A nanobody against a Campylobacterales transcriptional regulator

The surface that the nanobody covered on this Campylobacterales transcriptional regulator had two parts: the start of the chain, where a loop runs into a short helix, and one face of a longer helix further along. Both mix hydrophobic side chains with polar and charged ones.

The target sequence, possibly one domain of the protein, was: MGNNLSKRDIAGILNIDTKTLYNWKKNKPELYRIVMLGFKFNELLKQAQNNLDELQQIAKENQNFRLK

The starting nanobody was: QVQLVESGGGLVQPGGSLRLSCAASGSSISNYDMGWYRQAPGKQRELVAHISSYGRTNYADSVKGRFTISRDNAKNTVYLQMNSLKPEDTAVYYCNEVYEFIFLGGGRLYPSLGSWGQGTQVTVSS

Predicted starting complex, target first:
């Protein structure tokens, strides 16, 4: 997965400029950490969703083996 | 890192059809969500269609039933089939990688900011 979001991408998602994000890192480290953990959590959720989708595809394909 | 090249645009009459292609190079897109965006003059770029790495799709209300996004991972390519075209579909069309932010519900979709290509012009005019 191309999941390494740049600081520019993160700032865009948050609707702030990158200077604000770097100010949080320097002067509000707990806010910054919580925000970055949120992005990491989303990455894990997306991976779980993709895994579920793949398993569902496998289940559908196994149902079709007899009907060729 | 990935380079995206859009093609397939042109001039068509209302009611016509076009098929856009987005050829990716430099890396595989098979594990990435992809989307088509468009930008009309004087307007902000807007998401038109999204396809997940495993084939789930979402569409803007203005194009539902008329546009179909698809992908061919073996060819590293994404397509947009546009049917029943209207003058309001006139825009430059771009493909991009899409980040889905699902943590807060609703599945908000954000483009990569550093990956925009030149796009392909679609003009719907009589």
């Amino acid at each position: 997965m191309g999941n390494n979001l740049s600081k520019r991408d993160i700032a865009g998602i948050l609707n702030i400029d990158t200077k604000t994000l770097y100010n949080w890192k320097k002067n509000k480290p707990e806010l910054y950490r919580i925000v970055m953990l949120g992005f990491k959590f989303n990455e894990l959720l997306k991976q779980a969703q993709n895994n579920l989708d793949e398993l569902q595809q496998i289940a559908k394909e196994n149902q079709n083996f007899r009907l060729k | 890192q990935v380079q995206l090249v859009e093609s397939g645009g042109g001039l068509v009459q209302p009611g016509g059809s076009l098929r856009l292609s987005c050829a990716a190079s430099g890396s595989s897109i098979s594990n990435y969500d992809m989307g088509w965006y468009r930008q009309a003059p004087g307007k902000q770029r807007e998401l038109v269609a999204h396809i997940s790495s495993y084939g789930r799709t979402n569409y803007a209300d203005s194009v539902k039933g008329r546009f179909t996004i698809s992908r061919d991972n073996a060819k590293n390519t994404v397509y947009l089939q546009m049917n029943s075209l209207k003058p309001e579909d006139t825009a430059v069309y771009y493909c991009n990688e899409v980040y889905e932010f699902i943590f807060l519900g609703g599945g908000r979709l954000y483009p990569s900011l550093g990956s925009w290509g030149q796009g392909t012009q679609v003009t719907v005019s009589s």

Nothing here was measured: the structures were computed, and the effect of each change was inferred from the predicted interface. Residues are numbered sequentially along each chain, without an antibody numbering scheme.

In the starting model, the binder's CDR3 loop made most of the contacts. Its Y99, F101, I102, F103 and Y110 lay against a hydrophobic stretch formed by target L5, I13, F39, F41 and L45, and its backbone hydrogen-bonded to target N42. In CDR1, Y32 met the target's first residues and D33 paired with target K46. In CDR2, Y54 and R56 lay further along the long helix, near target D53.

The first mutant changed Y to K at position 99 and G to K at position 114. Against the target, it was predicted to perform worse than the starting design. Binder Y99 had rested on target L5 and I13 and hydrogen-bonded to N42, while G114 only grazed target D9. The mutant could not be placed reliably, so its contacts are unknown. Trading a ring for a charge beside hydrophobic residues is a plausible cost, though either lysine could have contributed.

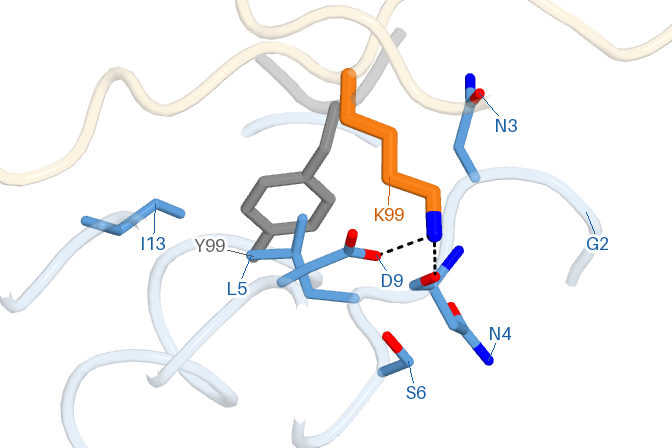
Y to K at position 99 near target L5, D9 and I13, with the old side chain gray, the new one orange and target residues blue. In every panel, a dashed line is a polar contact in that particular model; the discussion ignores those that don't recur across predictions.

Changing Y to N at position 99 and Y to K at position 110 was likely a large setback. Both binder tyrosines had touched target I13, and again no dependable arrangement emerged. Neither a small amide nor a flexible, charged chain covers a hydrophobic surface as a ring does, which may explain the loss.

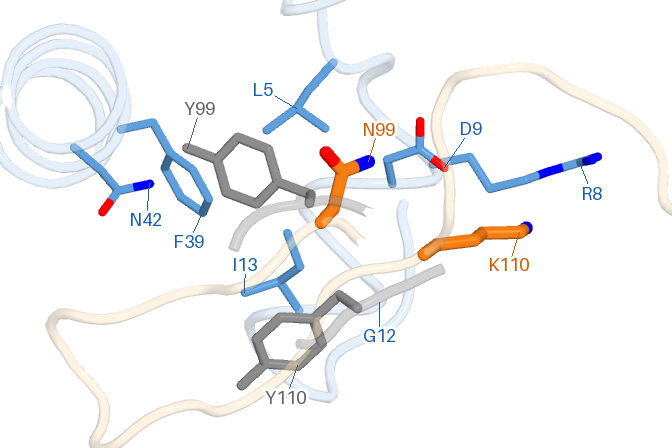
Y to N at position 99 and Y to K at position 110, overlaid on the earlier pose near target L5, I13, F39 and N42.

With F to R at position 103, the predicted interaction was weakened. Binder F103 had leaned on target F41 and L45, with its backbone bonded to N42. The mutant's position was uncertain, but those hydrophobic neighbours offer arginine no partner for its charge.

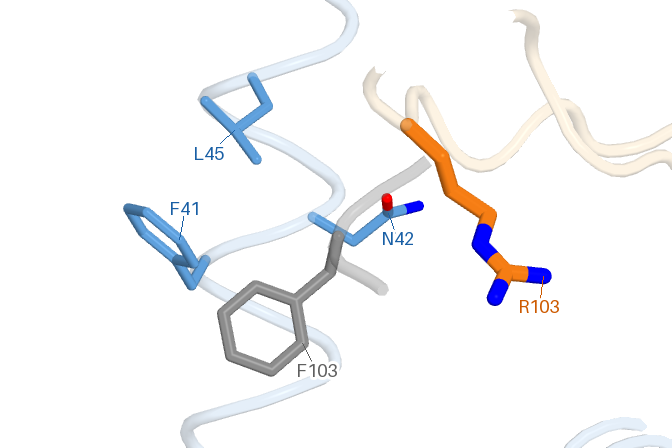
F to R at position 103, overlaid on the earlier pose beside target F41, N42 and L45.

The mutant with L to F at position 104 was predicted to perform on par with the starting design. Neither side chain kept consistent contact with the target, so the larger ring apparently had nothing to add. The starting design stayed in place.

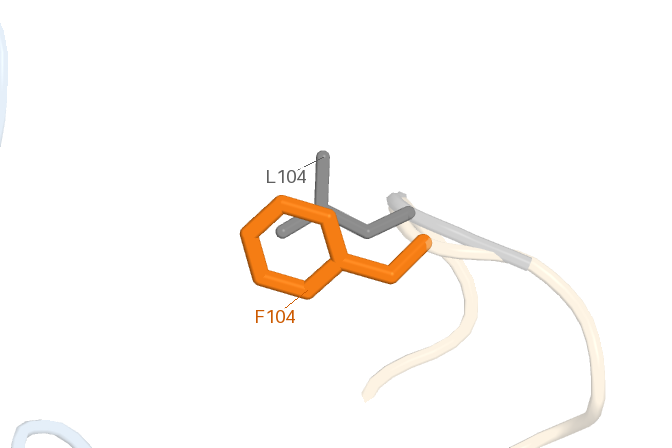
L to F at position 104, with no target residue near enough to draw.

Changing P to R at position 111 and L to Y at position 113 was likely an improvement. Binder P111 had only brushed target D9, whereas R111 lay against I13, a contact that arginine's long hydrocarbon stem can make. Binder L113 had touched target R8 and made a backbone hydrogen bond to D9, while Y113 spread across L5, D9, G12 and I13. A glycine such as G12 leaves room on a helix for a flat ring to come close.

The nanobody also settled differently. Its Y99 gained a hydrogen bond to target E43, and its Y54 moved from target D53 and E54 toward Q47. Fuller coverage around I13 may explain the gain, but neither change can take the credit alone. This became the best design so far, and both changes were carried forward.

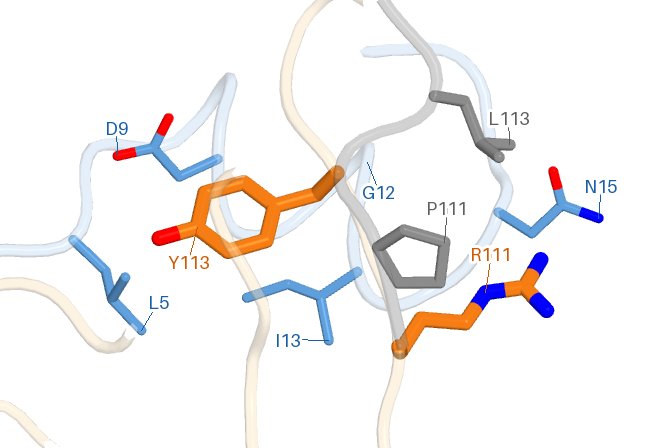
L to Y at position 113 and P to R at position 111 near target L5, D9, G12 and I13, with the old binder overlaid on the new pose.

With E to P at position 100 and R to G at position 108, the modelled interaction was weakened. Binder P100 kept the backbone hydrogen bond to target N42 and touched K46, but G108 lost the arginine's hydrogen bond to target Q49. Proline restricts a backbone and glycine loosens it, so the loop's shape may also have suffered.

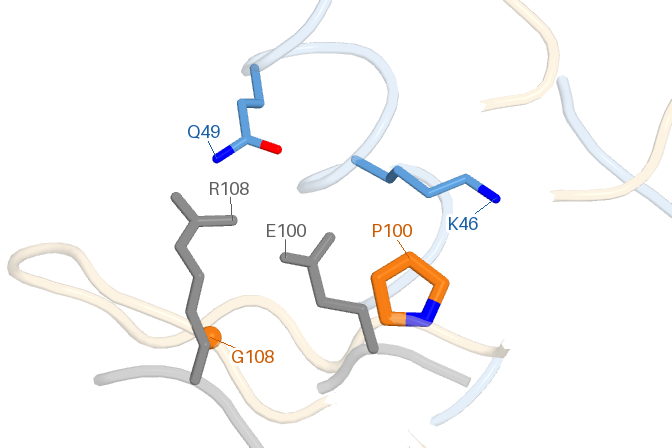
E to P at position 100 and R to G at position 108, with target K46 and Q49.

The mutant with only R to P at position 108 was predicted to perform worse than the best design so far. Proline made no lasting contact, and the bond to target Q49 disappeared. This suggested that the binder's arginine was useful, although proline's rigidity could also have mattered.

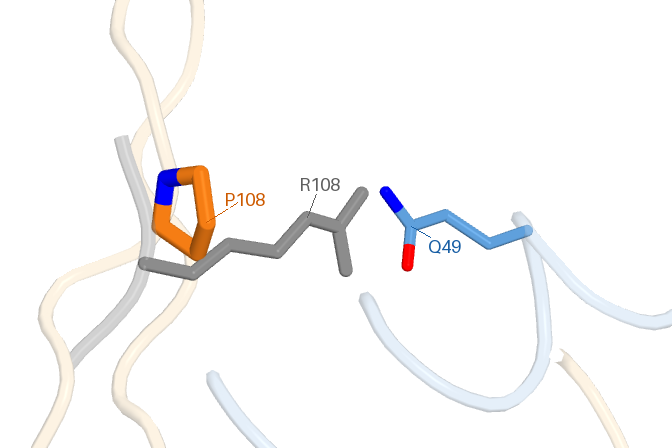
R to P at position 108, with target Q49.

Changing I to S at position 29 and R back to P at position 111 was likely a setback. Binder position 29 stayed clear of the target either way. Restoring proline gave up the contact with target I13, and as the nanobody moved, its F101 left I13 too, though its F103 regained target F41 and L45. This fits a role for R111, but an indirect effect of the serine could not be excluded.

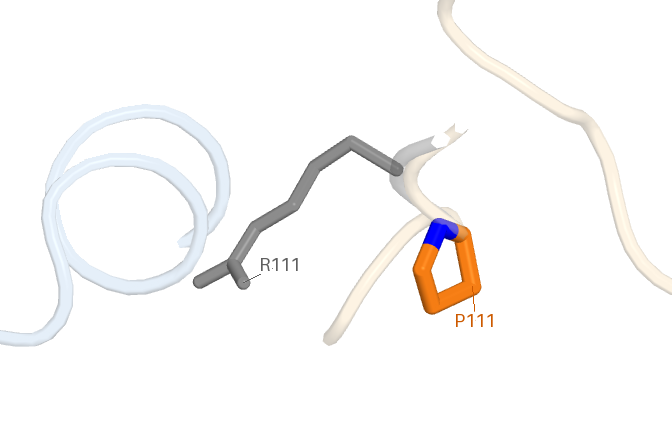
R to P at position 111, with the old binder overlaid on the new pose and no target residue within drawing range.

With Y to T at position 54 and I to D at position 102, the predicted interaction was weakened. Binder Y54 had bridged both parts of the site, bonding to the backbone of target M1 and resting on Q47 and N50. The shorter threonine reached only N50, to which it hydrogen-bonded. Binder D102 kept the backbone bond to target N42 but lost the isoleucine's contacts with L45 and K46. Both changes removed nonpolar bulk, and either could have been costly.

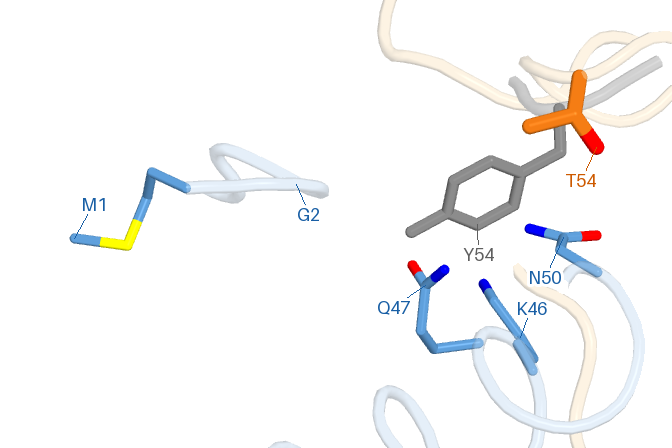
Y to T at position 54, with target M1, G2, K46, Q47 and N50.

The mutant with E to Q at position 100 was predicted to perform on par with the best design so far, and was not kept. Binder E100 had paired with target K46 at the start, but by now its steady contact was a backbone hydrogen bond to N42. Glutamine preserved that bond, so the charge seemed dispensable.

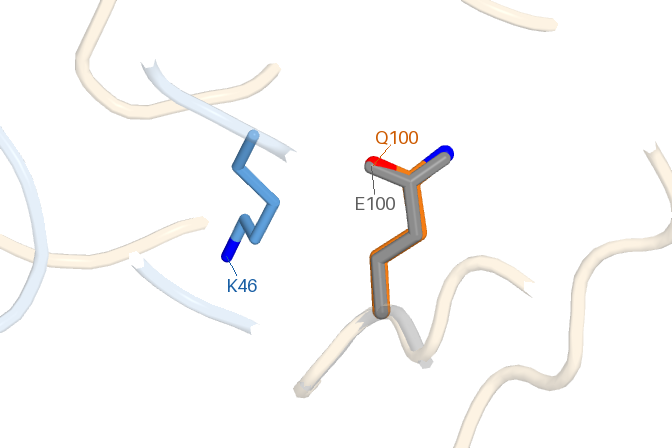
E to Q at position 100, with target K46.

Changing Y to I at position 113 was likely a setback. Isoleucine still touched target D9 and I13 but no longer reached L5 or G12. Since this change came alone, it suggested that the binder needed the breadth of the ring here as well as hydrophobicity.

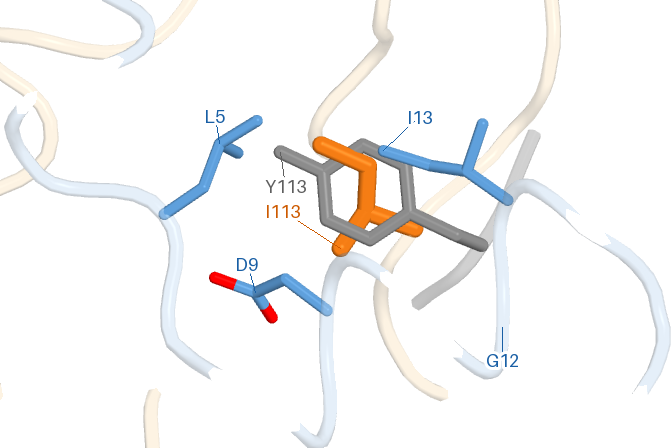
Y to I at position 113, with target L5, D9, G12 and I13.

With Y to R at position 32 and Y to K at position 99, the modelled interaction was greatly weakened. Binder Y32 had bonded to the backbone of target N4, while R32 found no stable partner. Binder Y99 had touched target L5, I13, F39 and N42 and hydrogen-bonded to N42 and E43. Lysine kept only L5 and added a bond to the backbone of N3. The nanobody shifted, and its residues 100 and 102 lost their backbone bonds to target N42, so the centre of the interface appeared to have loosened.

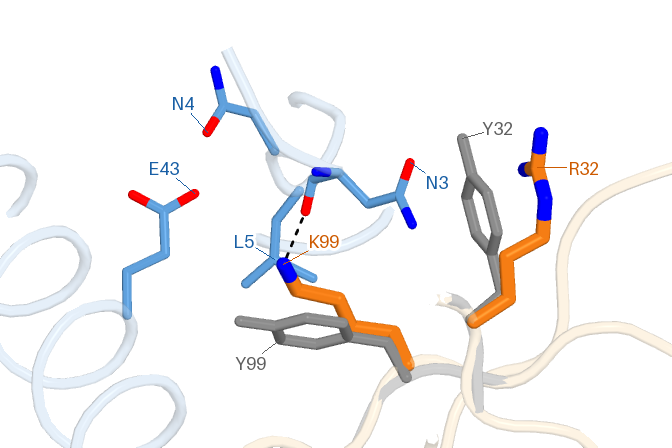
Y to K at position 99 and Y to R at position 32 near target N3, N4, L5 and E43, with the old binder overlaid on the new pose.

The mutant with Y to L at position 99 and F to V at position 101 was predicted to perform far worse than the best design so far. Both binder rings had rested on target I13 and F39, and without them no convincing placement was found. The replacements were still hydrophobic, which points to lost size and shape, or to the loss of the tyrosine's hydrogen bonds.

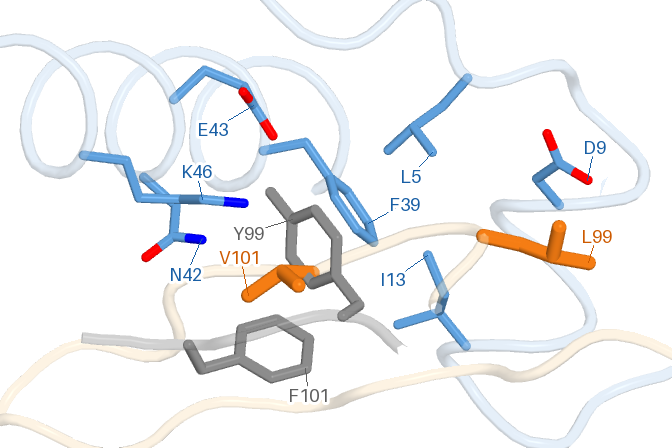
Y to L at position 99 and F to V at position 101, overlaid on the earlier pose near target I13, F39, N42 and E43.

Changing Y to R at position 32 by itself was likely an improvement. In place of the tyrosine's bond to the backbone of target N4, arginine formed a salt bridge with target D9. Binder D33 also gained a hydrogen bond to target N3, and binder Y54 settled against M1 and G2. A long, positive side chain suits an exposed acid like D9. The same change had accompanied K99 in a much poorer mutant, which suggests that the lysine caused that loss and that R32 needed the rest of the interface seated. With R32 carried forward, this became the best design so far.

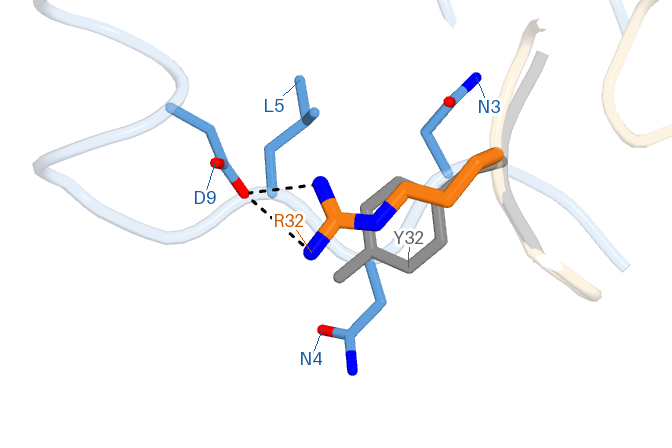
Y to R at position 32, with target N3, N4, L5 and D9.

With R to Y at position 108, the predicted interaction was weakened. Tyrosine still hydrogen-bonded to target Q49, so that bond alone could not explain the preference for arginine. Elsewhere, binder D33 lost its bond to target N3 and binder Y54 left G2, but the contacts did not reveal why.

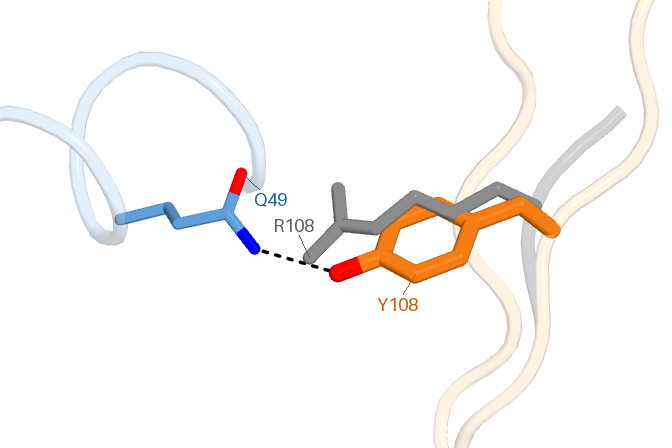
R to Y at position 108, with target Q49.

The mutant with L to F at position 104 and R to Y at position 108 was predicted to perform worse than the best design so far. Binder L104, free of the target at the start, now lay against F41 and L45, and phenylalanine lost those contacts. Binder Y108 again held target Q49 while contacts with the target's first residues thinned. Because Y108 was already unfavourable alone, the cost of F104 remained uncertain.

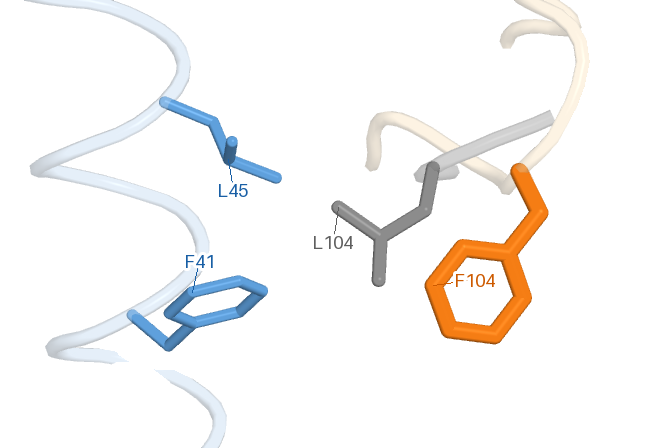
L to F at position 104, with target F41 and L45.

The best design overall combined Y to R at position 32, P to R at position 111 and L to Y at position 113. It was predicted to be far better than the start, although its modelled interface was only moderately confident.

Its sequence was: QVQLVESGGGLVQPGGSLRLSCAASGSSISNRDMGWYRQAPGKQRELVAHISSYGRTNYADSVKGRFTISRDNAKNTVYLQMNSLKPEDTAVYYCNEVYEFIFLGGGRLYRSYGSWGQGTQVTVSS

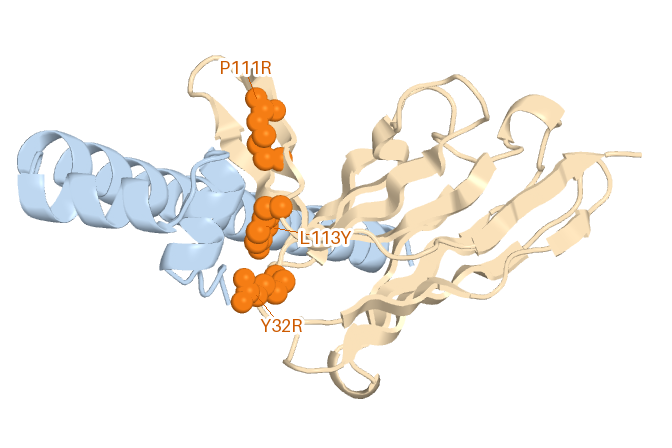
The final complex, with the target pale blue, the binder pale orange and the side chains that differ from the start as orange spheres.

For this target, the predictions favor aromatic coverage of the patch around L5, I13 and F39. Binder Y99 sat at its centre, with hydrogen bonds to target N42 and E43, and F101 lay beside it. Every mutant that replaced Y99 fared worse, though each carried a second change. The predictions also favor a broad ring at binder position 113, over target G12 and I13, and, less certainly, arginine at 111. Along the long helix, the preferred binder kept hydrophobic I102 and L104 near target K46, F41 and L45, with backbone bonds from positions 100 and 102 to N42. Position 100 accepted glutamine as readily as glutamate.

Around that core, the predictions favor long side chains with polar ends: binder R32 for target D9, R108 for Q49, and probably Y54 spanning the chain's start and the long helix. They argue against shrinking the central rings, replacing arginine at 108 with proline or tyrosine, and putting charges in place of the hydrophobic residues that cover the target.